Recognition of tubulin-specific chaperone A by a helical minibinder

The target is tubulin-specific chaperone A from Trypanosomatidae, a helical protein of a family that assists tubulin folding.

Target sequence: MSDSTEPTNRFASNLRQTEAPNEKTLRIKVSSLKRTIKDLEFAKREVEREQQRLEGYRQNDSDRVSQQAKVLDEAKMMVPDSVNRIMASLKDLSSYLEKEGSTVSNEELLELARAAISDGQAAVA

The site runs along its helices and is rich in lysine and arginine, interspersed with acidic residues and a few nonpolar side chains. The binder has 88 residues and meets the site with its second and third helices.

Starting binder: SSESSELSDEELEIIANEAEEILELGEKPPISRKFFRKARKFLRKLEKLLQKNPDNEEIQEALDNIFYALEKALEKAEEEEKKKEKKQ

Predicted complex (target, then binder):
Amino acid sequence: MSDSTEPTNRFASNLRQTEAPNEKTLRIKVSSLKRTIKDLEFAKREVEREQQRLEGYRQNDSDRVSQQAKVLDEAKMMVPDSVNRIMASLKDLSSYLEKEGSTVSNEELLELARAAISDGQAAVA
Amino acid sequence: SSESSELSDEELEIIANEAEEILELGEKPPISRKFFRKARKFLRKLEKLLQKNPDNEEIQEALDNIFYALEKALEKAEEEEKKKEKKQ
Repeated sequence: MSDSTEPTNRFASNLRQTEAPNEKTLRIKVSSLKRTIKDLEFAKREVEREQQRLEGYRQNDSDRVSQQAKVLDEAKMMVPDSVNRIMASLKDLSSYLEKEGSTVSNEELLELARAAISDGQAAVA
Repeated sequence: SSESSELSDEELEIIANEAEEILELGEKPPISRKFFRKARKFLRKLEKLLQKNPDNEEIQEALDNIFYALEKALEKAEEEEKKKEKKQ
């Protein structure tokens, strides 16, 4: 994606694409869960940034206070939305493991999945 | 309609170009609210496309790259706000 429109065509590239379909599906669900956790982190940091900006505008009697308050409200709404996405991804990954986990022989991938679930549960606690 | 919902080469090129434009916005200080809005909107688009094309590596890579850029852009924005606070 970044500077190449295709995977590196060097000799060792793409070896991971030979994973079994059930293992590839599990890896995708793990990655999706990790992204939702990151999104929550981003949403919380953005709220902090917009709160600080609002406070600065208030201290300076800025004309921007009313507009910035609305920006902050919008940022705050992203937090519960992100939590809901983590919970949905947690359910999706956990259900997949329950149904198909015994068919996965890649123990490292199973450990990654369990770690991601633990991280997601902690993030929404 | 097709179950695979394959994206054409042209569609993939458009996605790659949009991702690159967003990544460039995130690398240039000062980091703008435009970058954050565009990145989030694009991420939602990519997640929908991934649901239709679950094995598409370009969509997955774009998602990973945009999330990484978001993290770095937040770090840069916080550093810029620190510098402004020091000068005041």

All structures and binding effects described here are computed, and however reasonable they look, none has been measured. Each mutant is built on the best design so far, the current lead, and compared with it. Swaps always refer to the binder.

With L74M/E81D, predicted affinity rises. L74 lies against target F42 and R45, whereas the flexible methionine rests on R45 alone. The shorter acid at binder position 81 keeps the salt bridge to target R49. No new contact explains the gain, but both swaps pass into the current lead.

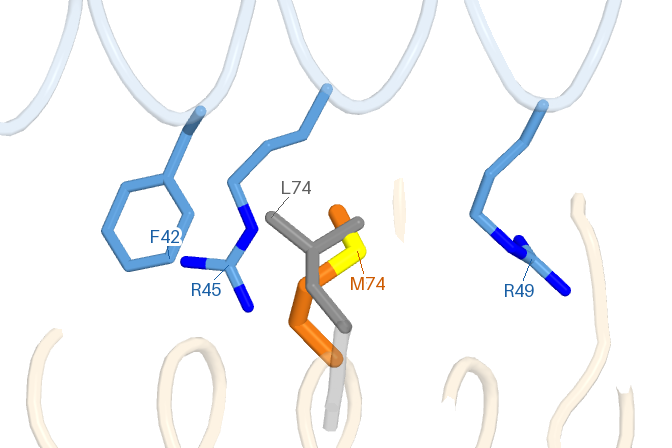
L74M beside target F42, R45 and R49, with the old side chain gray, the new one orange and target residues blue. Dashes in these pictures mark polar contacts in a single prediction; the discussion ignores those that don't recur across predictions.

E47N weakens the modelled interaction. The glutamate, on helix 2, forms a salt bridge with target R35, while the shorter, neutral asparagine only grazes S32 and R35. Loss of that charge pair is the likely cost, and E47 stays.

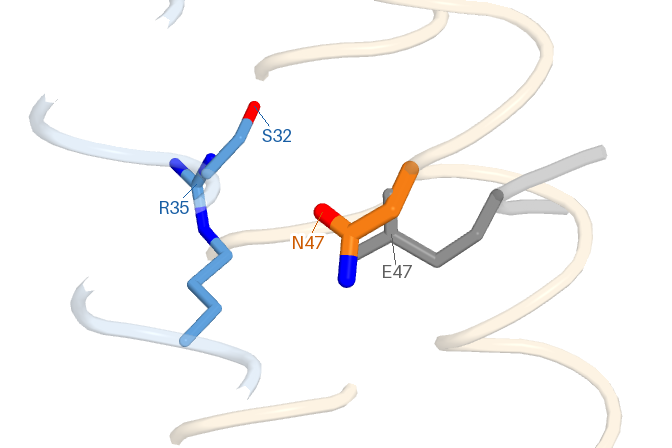
E47N with target S32 and R35.

R40Y/E47D/A77V is expected to hurt. Binder R40, which in the current lead pairs with target D39 and touches A43, becomes a tyrosine lying against D39 and M78 with no salt bridge. D47 still pairs with target R35, and V77 touches target R49 as the alanine does. The lost bridge is a possible cause, though the three swaps cannot be separated.

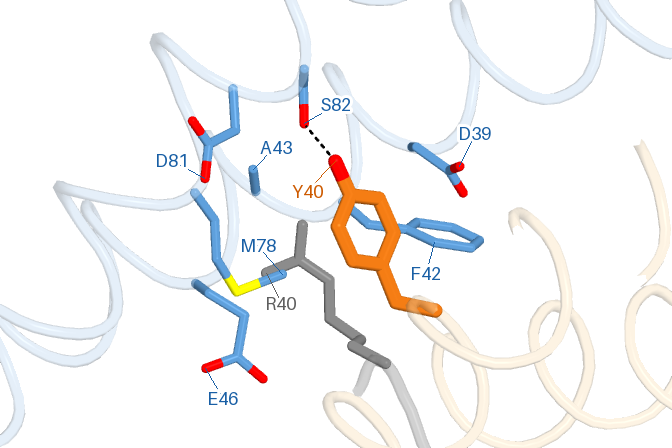
R40Y among target D39, F42, A43, E46 and M78.

For E47P/E78Q, predicted affinity falls sharply, and the calculation finds no reliable placement for the binder. The swaps remove the acids that pair with target R35 and R45, and proline is also apt to disrupt helix 2.

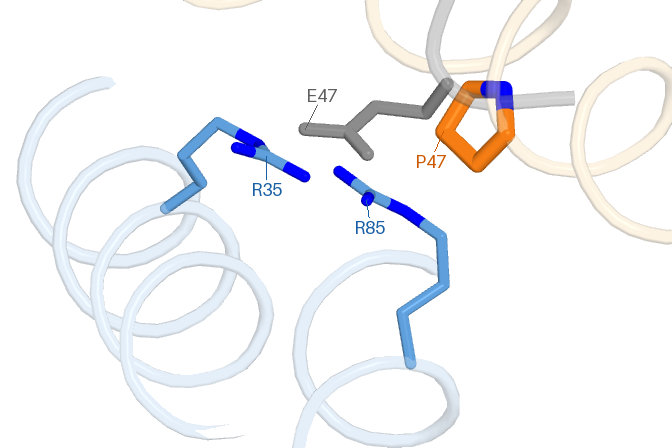
E47P with target R35 and R85.

The calculation favors R40K/Y68D/L70M. Lysine keeps the positive charge at binder position 40 but pairs with target E46 in place of D39. M70 takes over the leucine's contact with target F42, and neither residue at position 68 touches the target steadily. The new pairing may contribute, but the credit is shared, and all three swaps are carried forward.

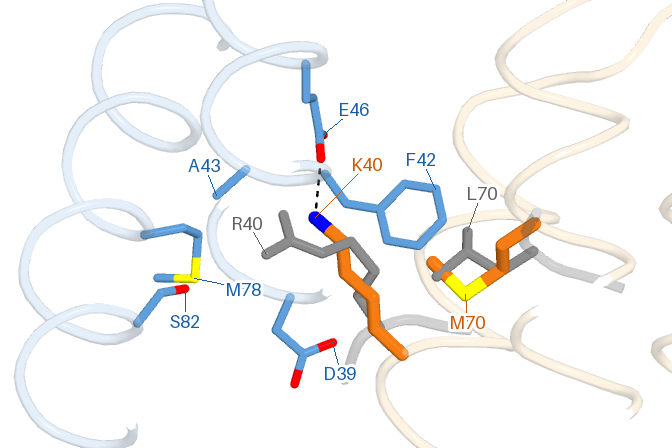
R40K and L70M near target D39, F42, A43 and E46.

Q60N is predicted to be helpful and joins the current lead. Both amides, on helix 3, rest against target I28, but the asparagine adds a hydrogen bond to R35, probably because its shorter chain places the amide better. Binder E57 also comes to lie against target K24, near the like-charged E19.

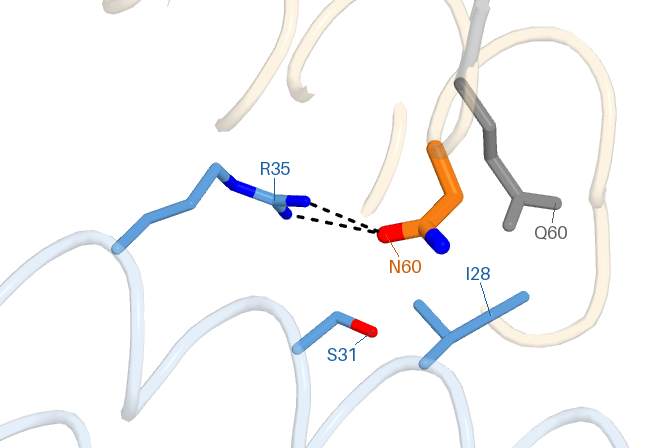
Q60N with target I28, S31 and R35.

R33L/F36H/D81G is strongly disfavored by the calculation, leaving no dependable model of the complex. In the current lead, binder R33 bridges to target E50, hydrogen-bonds to Q68 and touches V71, despite the nearby positive R53. Binder F36 meets target F42, and binder D81 pairs with target R49. The mutant gives up two charges and a nonpolar ring at once, so the blame cannot be assigned.

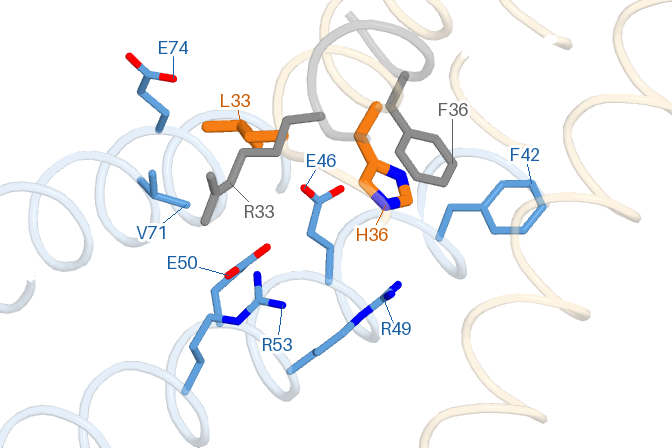
R33L and F36H facing target F42, E46, R49, E50, R53 and V71.

K40M/E78R is also expected to hurt badly, and the binder's position becomes uncertain. Methionine cannot replace the lysine's salt bridge to target E46, and arginine puts a positive charge where E78 pairs with target R45, which probably turns attraction into repulsion.

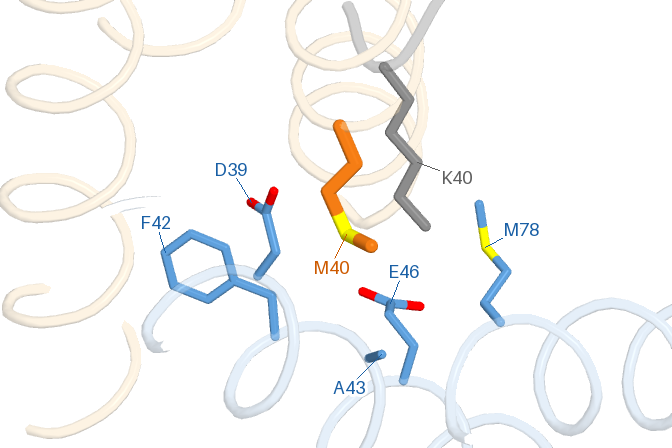
K40M among target D39, F42, A43, E46 and M78.

Under E57H/E71L the modelled interaction gets weaker. Histidine removes the like-charge encounter with target E19 and touches R16 and K24. Leucine lies against target K38, E41 and F42 but gives up the bridge that E71 makes to R45. The added contact apparently does not pay for the lost charges.

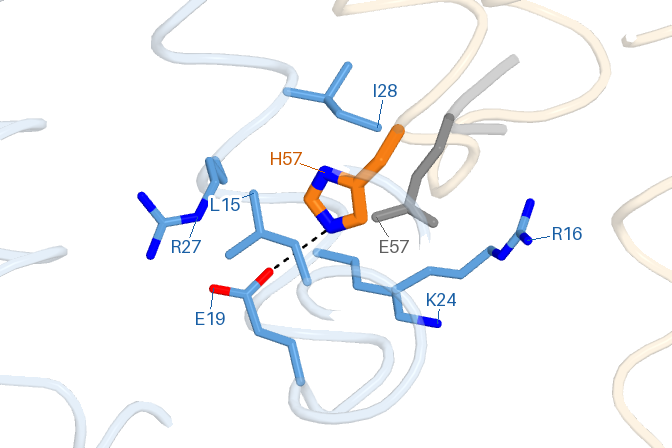
E57H near target R16, E19, K24 and I28.

N60S/E85R lowers predicted affinity. Serine holds neither the asparagine's contact with target I28 nor its hydrogen bond to R35, while binder position 85 merely brushes target Q52 before and after. The loss at position 60 is the likelier cause, in keeping with the effect of Q60N.

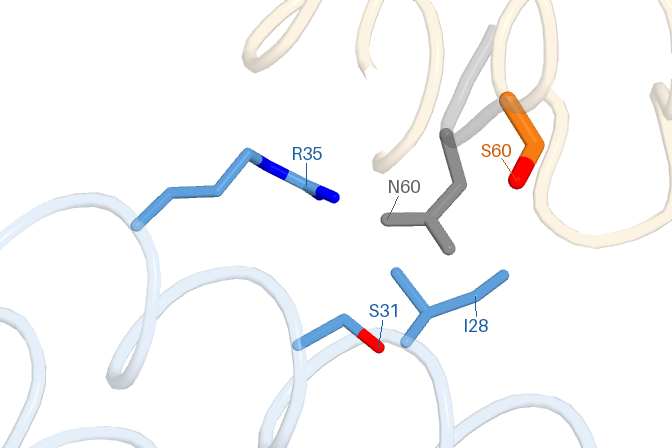
N60S with target I28, S31 and R35.

R33Q/A77G is predicted to be very harmful, and no trustworthy arrangement of the two proteins emerges. Glutamine lacks the charge that pairs binder R33 with target E50. A77 hardly reaches target R49, but glycine there may loosen helix 3.

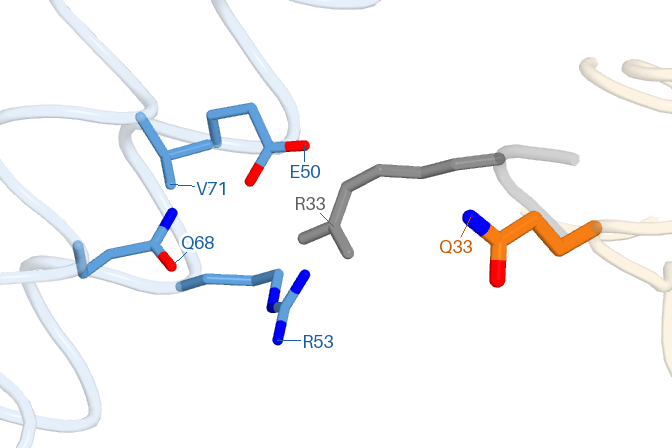
R33Q with target E50, R53, Q68 and V71.

R33Q/M70L/E75W is disfavored too, though less severely. Q33 keeps contact with target V71 but loses E50 and Q68. L70 has no steady hold on target F42, and W75 leans on target R45, which E75 only skims. Binder E71 switches from R45 to K38, binder M74 leaves R45, and the bridge from binder K40 to target E46 disappears. Since the complex can still be modelled, R33Q need not abolish the pose.

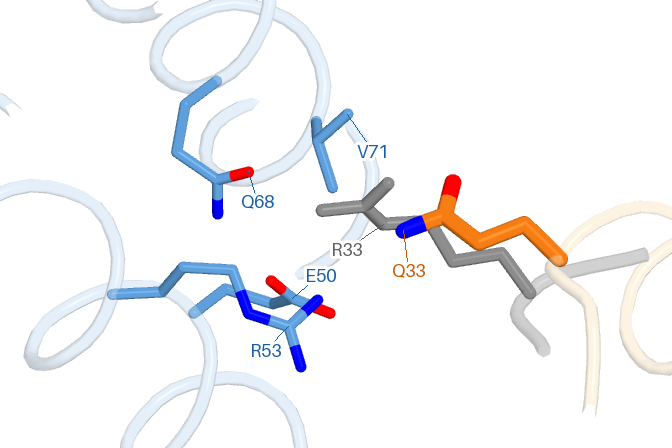
R33Q beside target E50, R53, Q68 and V71.

With L63H/E71Q/A77P, predicted affinity drops steeply and the binder cannot be placed with confidence. A polar ring replaces the leucine lying along target R35, the acid paired with target R45 is neutralized, and a proline enters helix 3. Any of these could contribute.

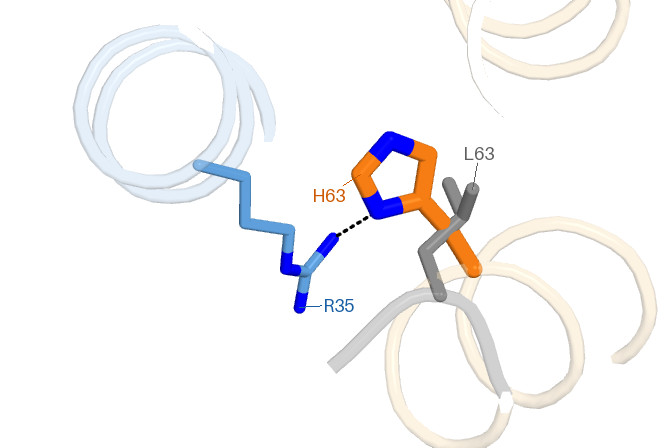
L63H beside target R35.

E47Y/M70V/E78S makes the modelled interaction much weaker. Y47 rests on target R85 instead of pairing with R35, and S78 loses target R45, although V70 still touches F42. Binder R33 also loses its bridge to target E50. A new bridge from binder D55 to target K29 apparently cannot make up for these losses.

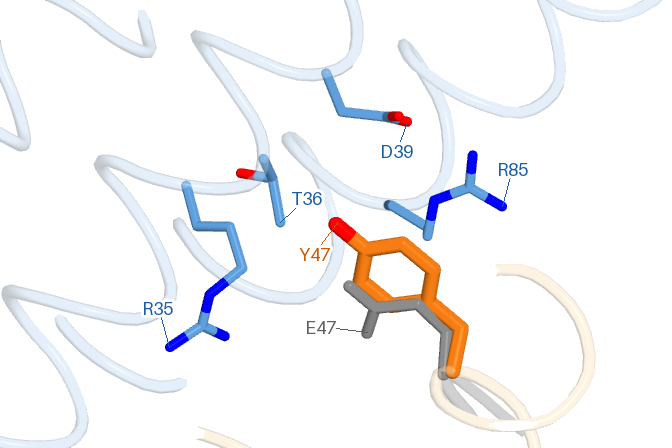
E47Y with target R35, T36, D39 and R85, the old binder laid onto the new pose.

The calculation heavily disfavors K40M/A77E. M40 lies against target F42, A43 and M78 but has no bridge to E46, while E77 gains bridges to target R45 and R49. The binder shifts, pulling its E57 and N60 away from target K24 and I28. New salt bridges, it seems, are worth little if contacts at the other end of the helix are lost.

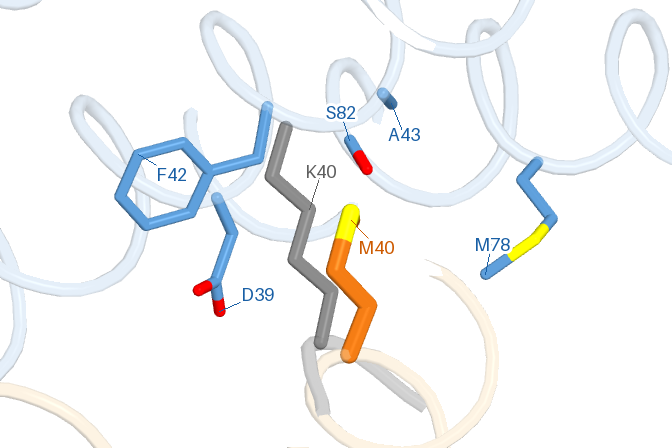
K40M with target D39, F42, A43, M78 and S82, the old binder laid onto the new pose.

F36Y alone is expected to hurt greatly. The phenylalanine sits against target F42, whereas the tyrosine makes no steady target contact. The added hydroxyl presumably fits poorly here or is costly to strip of water. Binder R44 gains contact with target R85 and binder E47 a hydrogen bond to S32, yet these do not rescue the mutant.

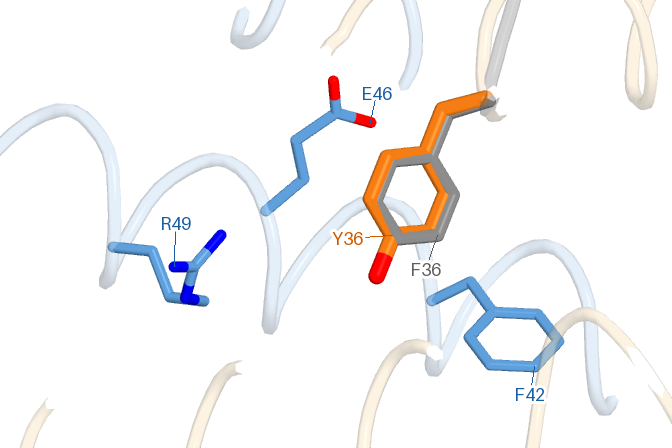
F36Y with target F42, E46 and R49.

L63A/F67S raises predicted affinity, and both swaps are kept. The smaller side chains still touch target R35, though position 67 gives up K38 and D39. Binder D68 now pairs with target K38, binder E47 hydrogen-bonds to S32 and binder R44 meets R85, while the bridge from binder E71 to R45 is lost. Less bulk on helix 3 may let the polar groups approach more closely.

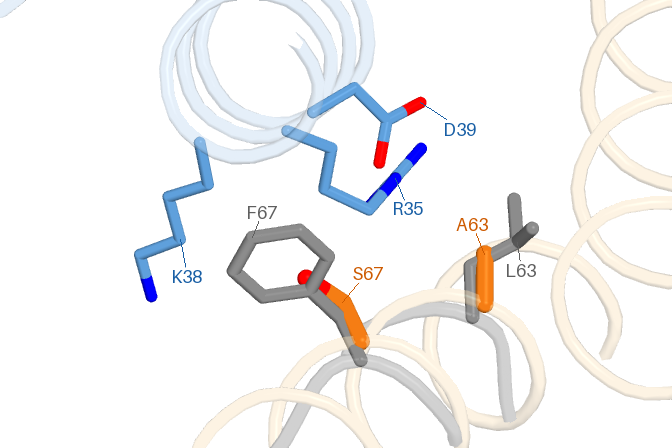
F67S and L63A facing target R35, K38 and D39.

This mutant is the best design overall. It carries R40K/Q60N/L63A/F67S/Y68D/L70M/L74M/E81D, has a confidently modelled interface and is predicted to bind far better than the starting design.

Final binder: SSESSELSDEELEIIANEAEEILELGEKPPISRKFFRKAKKFLRKLEKLLQKNPDNEEINEAADNISDAMEKAMEKAEEEDKKKEKKQ

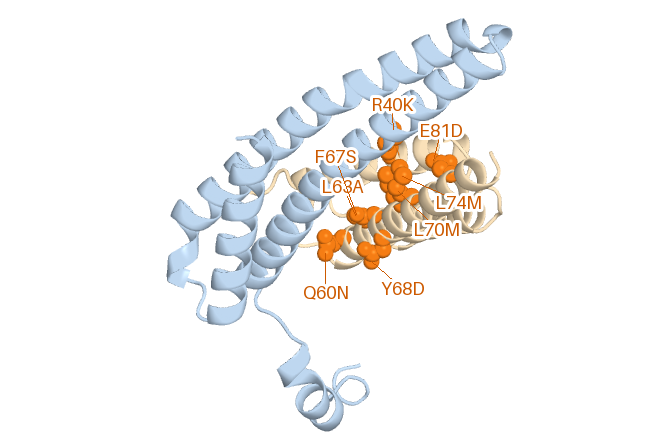
The final complex, with the target pale blue, the binder pale orange and side chains that differ from the start as orange spheres.

Against this target, the predictions favor acids facing its row of basic residues: binder E47 and D64 at R35, D68 and E71 at K38, E78 at R45, and D81 at R49. Helix 2 supplies the opposite charge, with R33, K40 and R44 meeting target E50, E46 and D81. Target F42 is the nonpolar center, served by phenylalanine at binder position 36 and methionines at 70 and 74. Near target I28 and R35, the predictions favor asparagine at 60 and a pair of small side chains at 63 and 67.

The clearest things to avoid, each shown by a single swap, are tyrosine at binder position 36 and a neutral amide at 47. Mutants that remove the charge at 33, 40, 71 or 78, or put proline or glycine into the binding helices, are all disfavored as well, though always in company with other swaps.